The target is a DUF1829 domain-containing protein from Bacillaceae, with the sequence: MQIINELKNAYSNWINEQLQFRDLNGAIEITTPFLDRNNDRIQLYVIQDETGLKITDDGITLNELQMSGIDVFDSPRRIELLNFILNGYGVKSNKEELFVNATKSNFPQKKHSLIQAVMSVNDMFMTSRETVTGIFLEDVKEFLDSKDVRFTPNVSFSGKSGLVHHFDFVIPKFKDAPERVLKTFNNPSKEKTEAMLFAWADTKMTRDENSVLYAFLNDTDRKINDSILNALQEYSVKPVLWSEREKYAKELAA

The starting design is an 87-residue minibinder: MSYAAQITYLIIYVFKLSGERMSKAQLRYIRRLKLRVREYVNDPENDERDREILREVLEVVDEYEEGKISNKEAIKRLEELFEKLLS

Backbone model:
């Protein structure tokens, strides 16, 4: 029927115009019309080698969840859920990277499978955020409660960039005490620290000039790398070692 | 600081925090900041001088992303543009 061809052509033309390919010196960046939970277009990367194509999200999906307060690798149940979703779409993972191997002939189907997996991972984990808690996050919450600290949990702020950043607790400004923002790190790393530093720099520009960020670091089972501590201090973020938390009770309760 | 200066400062901040190569999170943050710069540049109600300086900021970031200049060279050029935004 003529209307069927008209609709098919309209959709095909639209999708073709919305897909944007850019050469990034050794990778092809694909910007798609599909949106993530932040209303940003999903971007994928294609790397060609002698065995074929690799289509990857470059770790963006899981990294964005982590920056939003959801660390999939902190819980065996979250890891199981991730694997369930990925297996359903035939998508592989390596650390935070989600990817598929493809050929030139099956590239469209493989790209679509990866997009579906990315969207499904976003939907599944973002919609259950309030009900998913880490043990260390609960430990910090209990500490704050035990010191009668006034806080709002699970807060998101829009930064100057328009990106939304998640923080675990906010203690409101009161009298001479500034607004105190808290982020907890069960498994601190250089990459997590750098991501939080960007998030804070972006957020701080929209907050009271005296707002302070505290980074609670779980040192129960290991010593925190000095490079992490030095980076936090250099960028004016207060590191709070869990083992030394009592030193901060008064200033957080104020 | 003006909005144009603030966005340029954040771009410089990302370049200074990155080592030899930007992480995946840093690259995404840069792309978001570029979107904000493009919106500013394309709005004729914004200051024409600042719009022109921000066009140059976009060119520096694009050249870096295309591998045409180093991180160090990008920082140098971005800092020069930032100073113009402050004057």
């Amino acid at each position: 029927m003529q209307i069927i061809n008209e609709l098919k052509n309209a959709y095909s033309n639209w999708i073709n115009e919305q897909l944007q390919f850019r050469d990034l010196n050794g990778a092809i960046e694909i910007t798609t019309p599909f949106l993530d939970r932040n209303n940003d277009r999903i971007q994928l990367y294609v790397i060609q080698d002698e065995t074929g194509l690799k289509i990857t999200d470059d770790g963006i999906t899981l990294n964005e969840l982590q920056m939003s307060g959801i660390d999939v690798f902190d819980s065996p149940r979250r890891i199981e859920l991730l694997n369930f979703i990925l297996n359903g779409y035939g998508v592989k993972s390596n650390k935070e990277e989600l990817f598929v191997n493809a050929t030139k002939s099956n590239f469209p189907q493989k790209k679509h499978s990866l997009i579906q997996a990315v969207m499904s991972v976003n939907d599944m984990f973002m919609t259950s955020r309030e009900t998913v808690t880490g043990i260390f996050l609960e430990d910090v919450k209990e500490f704050l409660d035990s010191k009668d600290v006034r806080f709002t949990p699970n807060v998101s702020f829009s930064g100057k960039s328009g990106l939304v950043h998640h923080f675990d607790f906010v203690i409101p400004k009161f009298k001479d005490a500034p607004e105190r923002v808290l982020k907890t790190f069960n498994n601190p790393s250089k990459e997590k620290t750098e991501a939080m530093l960007f998030a804070w720099a972006d957020t701080k520009m929209t907050r009271d000039e005296n707002s302070v960020l505290y980074a609670f670091l779980n040192d129960t089972d290991r010593k925190i790398n000095d490079s992490i501590l030095n980076a936090l201090q250099e960028y004016s973020v207060k590191p709070v070692l869990w083992s030394e938390r009592e030193k901060y009770a008064k200033e957080l309760a104020a | 600081m003006s909005y144009a200066a603030q966005i340029t400062y954040l771009i410089i901040y990302v370049f200074k925090l990155s080592g030899e190569r930007m992480s995946k999170a840093q690259l995404r943050y840069i792309r978001r900041l570029k979107l904000r710069v493009r919106e500013y540049v394309n709005d004729p109600e914004n200051d024409e001088r600042d719009r022109e300086i921000l066009r140059e900021v976009l060119e520096v970031v694009d050249e870096y992303e295309e591998g045409k200049i180093s991180n160090k060279e990008a920082i140098k050029r971005l800092e020069e543009l930032f100073e113009k935004l402050l004057s």

At the site, binder helix 1 lies against the target's loop residue Lys160 and a largely nonpolar helical surface that includes Leu197, Phe198, Ala201, Met205 and Tyr235. Binder helix 2 meets target Leu163 and a more polar region around Asp40 and Glu64. All structures and changes in binding described here are computed, not measured. Each round makes a mutation in the template, the best design so far.

## Round 1: L33E

L33E is predicted to weaken binding, and the starting design remains the template. Leu33, on binder helix 2, only grazes target Ser161, and the glutamate variant cannot be placed reliably on the target. So slight a contact explains little, though a charge may be unwelcome at a partly buried position.

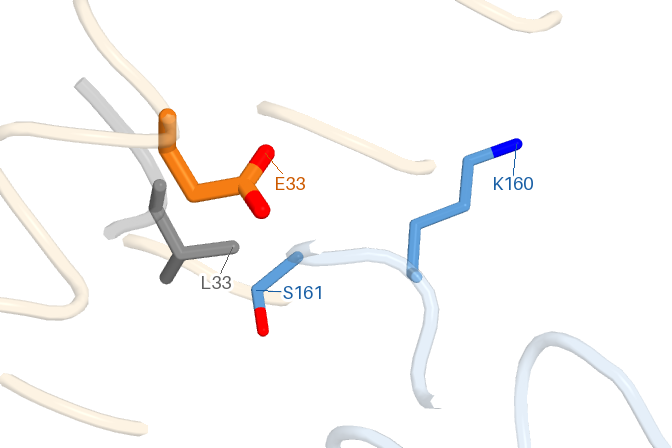
L33E near target Lys160 and Ser161, with the old side chain gray, the new one orange and target residues blue. The close-ups each come from a single predicted structure, whose polar contacts are dashed; the description keeps to bonds found in a majority of the models.

## Round 2: Y29R

With Y29R, the modelled interaction gets weaker. Tyr29 of binder helix 2 rests against target Leu163 and Phe198, whereas the arginine variant has no dependable binding mode. These nonpolar neighbours probably suit an aromatic ring better than a flexible, charged chain. Tyrosine stays.

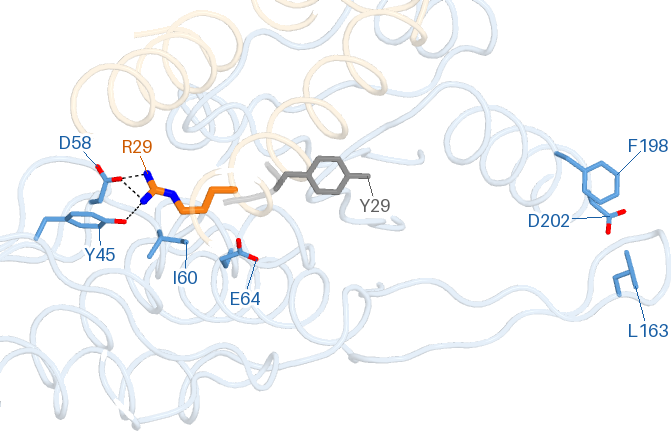
Y29R among target residues including Ile60, Glu64, Leu163 and Phe198.

## Round 3: L17V

L17V scores below the template and is set aside. Leu17, on binder helix 1, touches target Leu197 and Tyr235; with valine, the binder's placement is uncertain. Valine is also nonpolar, but it is shorter and less suited to a helix, and either property could matter.

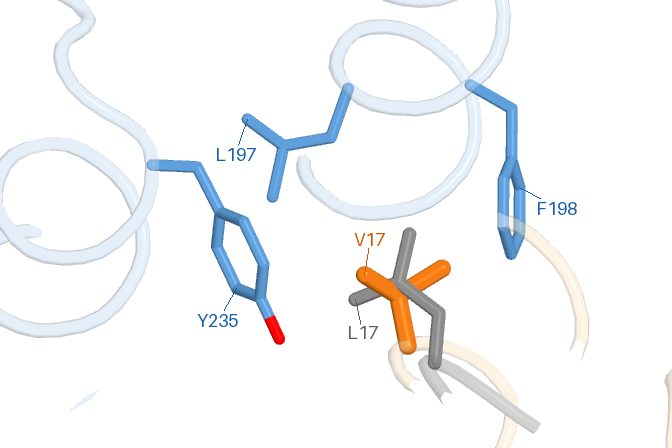
L17V beside target Leu197, Phe198 and Tyr235.

## Round 4: R32H

R32H is predicted to stabilize the complex and enters the template. Arg32, on binder helix 2, lies against target Leu163 and forms a salt bridge with Asp40. Histidine keeps only the Leu163 contact. Losing a salt bridge does not explain a gain, although a compact ring may fit here with less loss of flexibility.

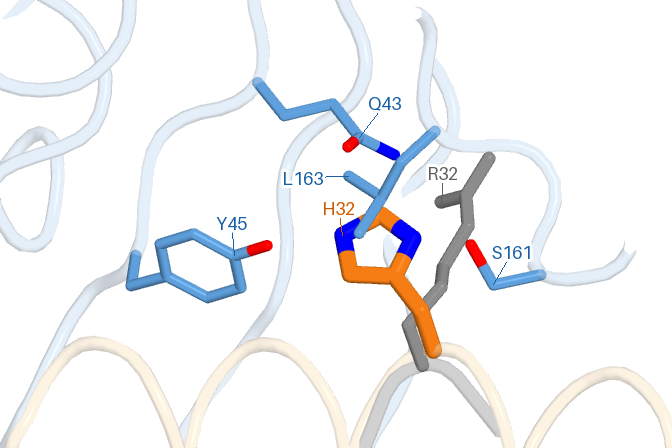
R32H near target Gln43, Tyr45, Ser161 and Leu163, with the old binder laid onto the new pose.

## Round 5: R28H

R28H is predicted to destabilize the complex, so arginine is retained. In this template, Arg28 of binder helix 2 touches target Ile60. Histidine preserves that contact and adds a hydrogen bond to target Glu64, while new packing appears elsewhere, including binder Leu10 against target Phe198. These contacts do not account for the decline; arginine's reach or charge may be missed near the target's acidic groups.

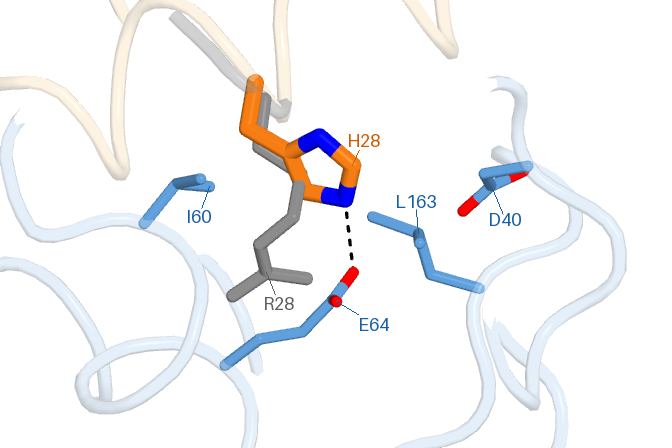
R28H with target Asp40, Ile60, Glu64 and Leu163, the old binder superposed on the new pose.

## Round 6: V14A

The modelled interaction gets weaker with V14A, which is dropped. Val14 on binder helix 1 meets target Phe198, but alanine makes no lasting target contact. Its methyl group is probably too small to reach the ring, and gains elsewhere, such as a salt bridge from binder Arg28 to target Asp36, apparently do not compensate.

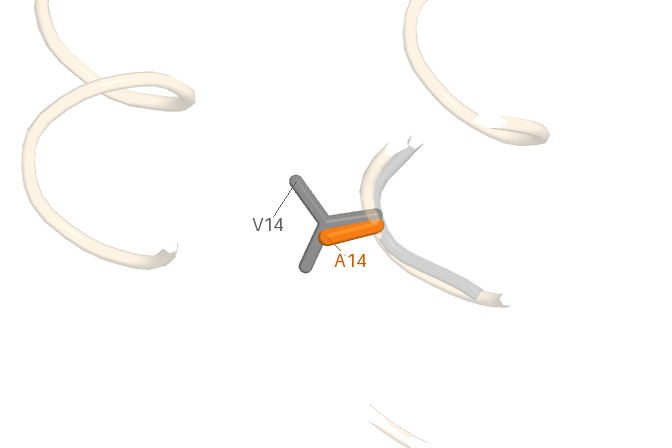
V14A, with the old binder laid onto the new pose and no target residue near enough to draw.

## Round 7: H32S

H32S scores far below the template, which keeps histidine. Binder His32 leans on target Leu163, and with serine no convincing complex emerges. Since both arginine and histidine reach that leucine, the position seems to need more bulk than a small polar side chain offers.

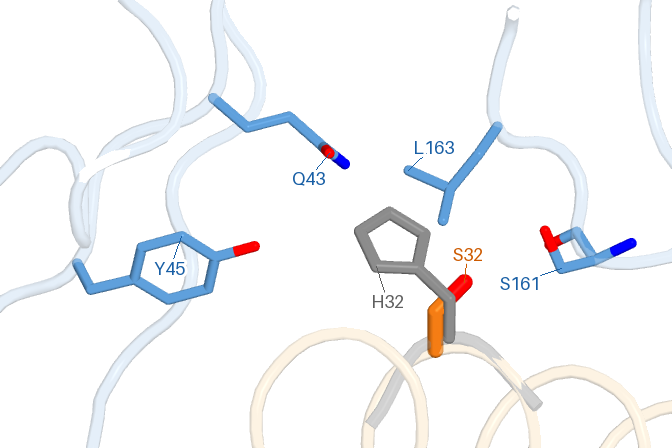
H32S near target Gln43, Tyr45, Ser161 and Leu163, with the variant laid onto the earlier pose.

## Round 8: L17N

L17N is predicted to weaken binding greatly and is rejected. Binder Leu17 now contacts target Leu197, Phe198 and Tyr235, while the asparagine variant has no reliable placement. A polar amide would probably shed water here without finding good partners. Together with the milder loss for valine, this suggests that both length and nonpolar character count.

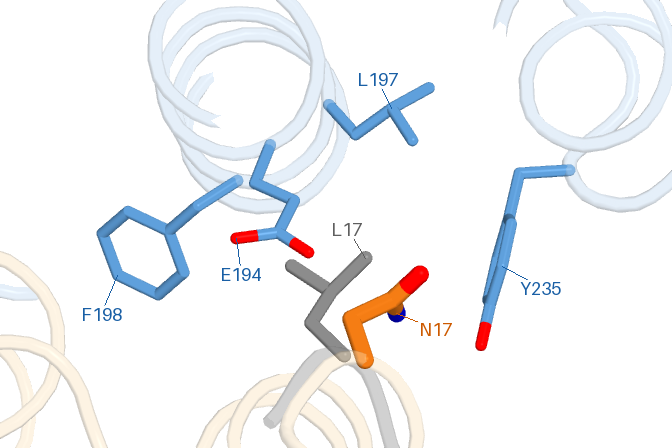
L17N by target Glu194, Leu197, Phe198 and Tyr235, the variant superposed on the earlier pose.

## Round 9: Y13F

With Y13F, the modelled interaction gets much stronger, and the mutation is carried forward. Tyr13 on binder helix 1 nestles among target Leu197, Phe198, Ala201 and Tyr235, and hydrogen bonds to the Leu197 backbone. Phenylalanine gives up that bond but keeps the same packing partners. Burying the hydroxyl in this nonpolar patch plausibly costs more than its hydrogen bond returns.

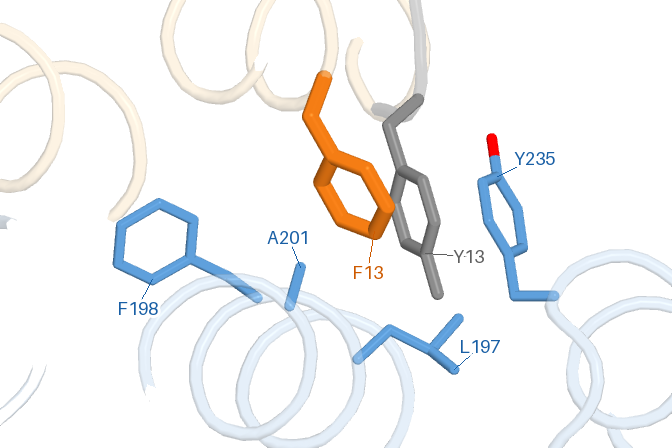
Y13F against target Leu197, Phe198, Ala201 and Tyr235.

## Round 10: Y3D

Y3D is predicted to strengthen binding and joins the template. Tyr3, early in binder helix 1, lies along target Lys160. Aspartate maintains the contact and adds a salt bridge, the likely source of the gain. Elsewhere, binder Met1 gains packing with target Met205, while binder Leu17 loses target Leu197 and binder Gln26 loses a hydrogen bond to target Glu194.

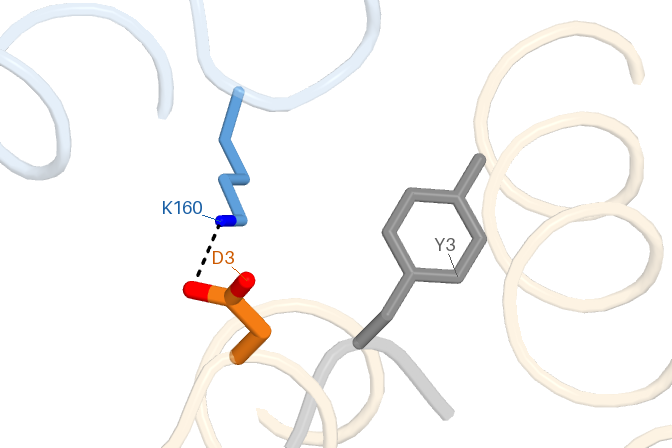
Y3D beside target Lys160.

## Round 11: Q6L

Q6L is predicted to destabilize the complex severely, so glutamine stays. Both side chains, on binder helix 1, touch target Lys160 and Met205, but only glutamine hydrogen bonds to the lysine. With leucine the binder shifts, and its Arg31 loses a salt bridge to target Asp40. The amide may therefore help hold the whole interface in register.

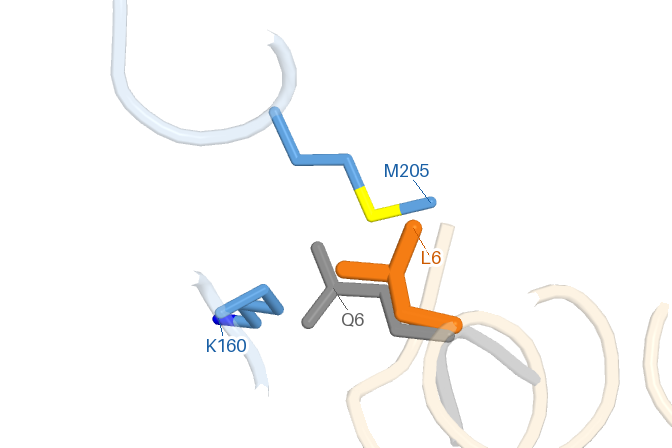
Q6L with target Lys160 and Met205, the old binder laid onto the new pose.

## Round 12: R21L

R21L scores about level with the template and is not adopted. Arg21, in a binder loop, just brushes target Leu24, and leucine finds no persistent partner. The position appears too peripheral for this change in chemistry to matter.

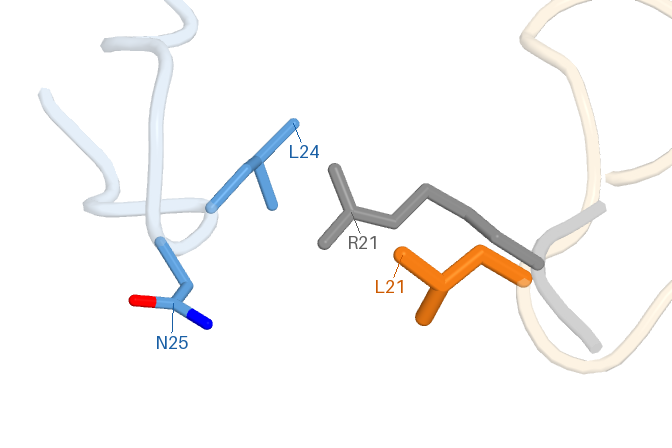
R21L near target Leu24 and Asn25.

## Round 13: L10V

L10V is predicted to weaken binding, leaving the template unchanged. From binder helix 1, Leu10 spans target Lys160, Phe198, Ala201, Asp202 and Met205. Valine reaches only Phe198 and Asp202, and binder Tyr29 and Leu33 lose touch with target Leu163 and Phe198, respectively. Despite some new contacts elsewhere, the shorter chain probably underfills this central space.

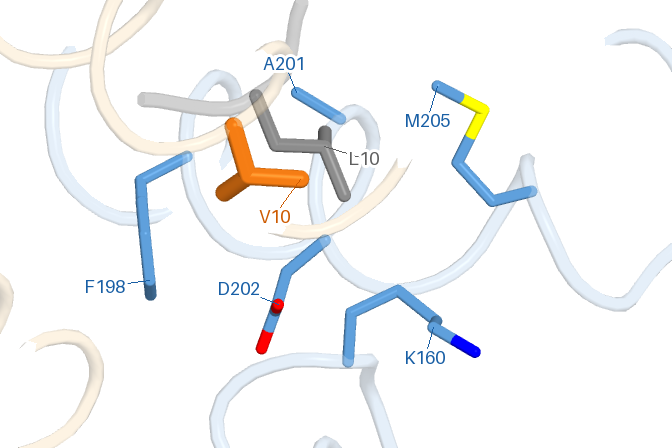
L10V among target Lys160, Phe198, Ala201, Asp202 and Met205.

## Round 14: R28A

The modelled interaction gets far weaker with R28A, which is discarded. In the current template, binder Arg28 lies against target Asn38 and forms salt bridges with Asp40 and Glu64. Alanine holds no steady contact, the binder moves, and its Arg31 also parts from target Asp40. Arg28 appears to tether helix 2 to this acidic region.

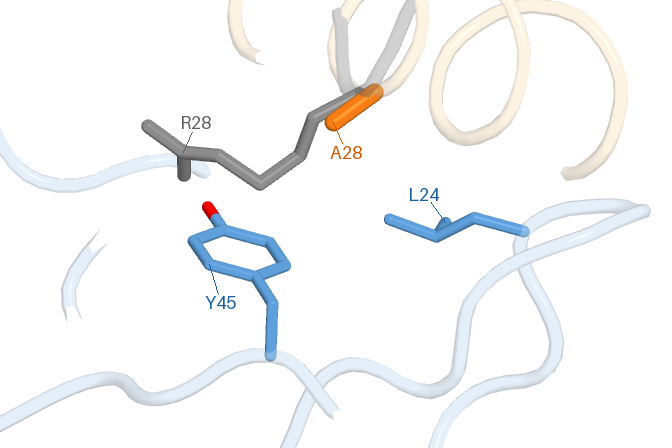
R28A with target Leu24 and Tyr45, the old binder superposed on the new pose.

## Round 15: R28M

R28M scores far below the template, and arginine remains. Methionine is long but uncharged: it cannot replace the salt bridges to target Asp40 and Glu64, it finds no stable contact, and the binder again shifts. Taken with histidine and alanine, this suggests that length alone is insufficient without a positive charge.

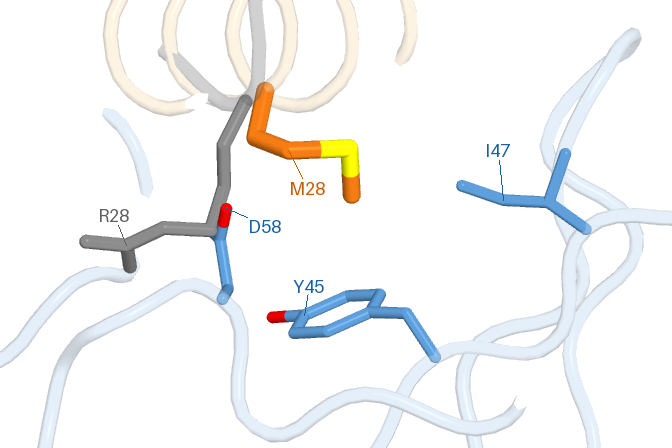
R28M with target Tyr45, Ile47 and Asp58, the old binder laid onto the new pose.

## The final design

The best design carries Y3D, Y13F and R32H: MSDAAQITYLIIFVFKLSGERMSKAQLRYIRHLKLRVREYVNDPENDERDREILREVLEVVDEYEEGKISNKEAIKRLEELFEKLLS

It scores far above the starting design, and its interface is predicted with confidence.

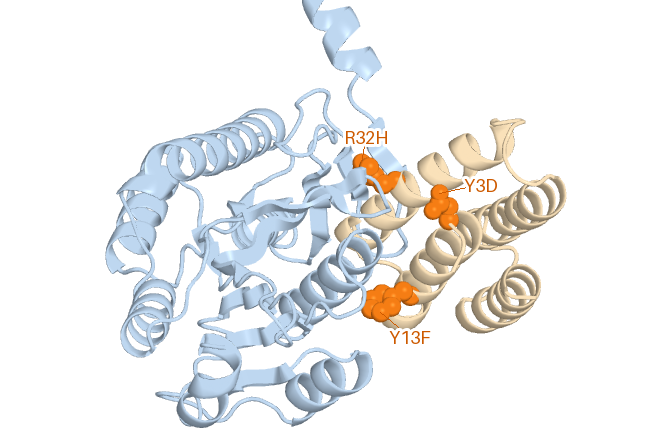
The final complex, with the target pale blue, the binder pale orange and the side chains changed by Y3D, Y13F and R32H as orange spheres.

The predictions favor a binder that covers the surface around target Phe198 with well-fitted nonpolar side chains: Leu10, Phe13, Val14 and Leu17 on helix 1, joined by the Tyr29 ring and Leu33 on helix 2. Binder position 13 does better without a hydroxyl, and position 32 does better against target Leu163 with histidine than with arginine or serine.

Around this core, they favor polar partners matched to the target's charges: binder Asp3 and Gln6 for target Lys160, and the long, positive binder Arg28 for target Asp40 and Glu64. The binder changes to avoid are shorter side chains at 10, 14 or 17, a polar one at 17, charges at 29 or 33, loss of the hydrogen-bonding group at 6, and replacement of the arginine at 28.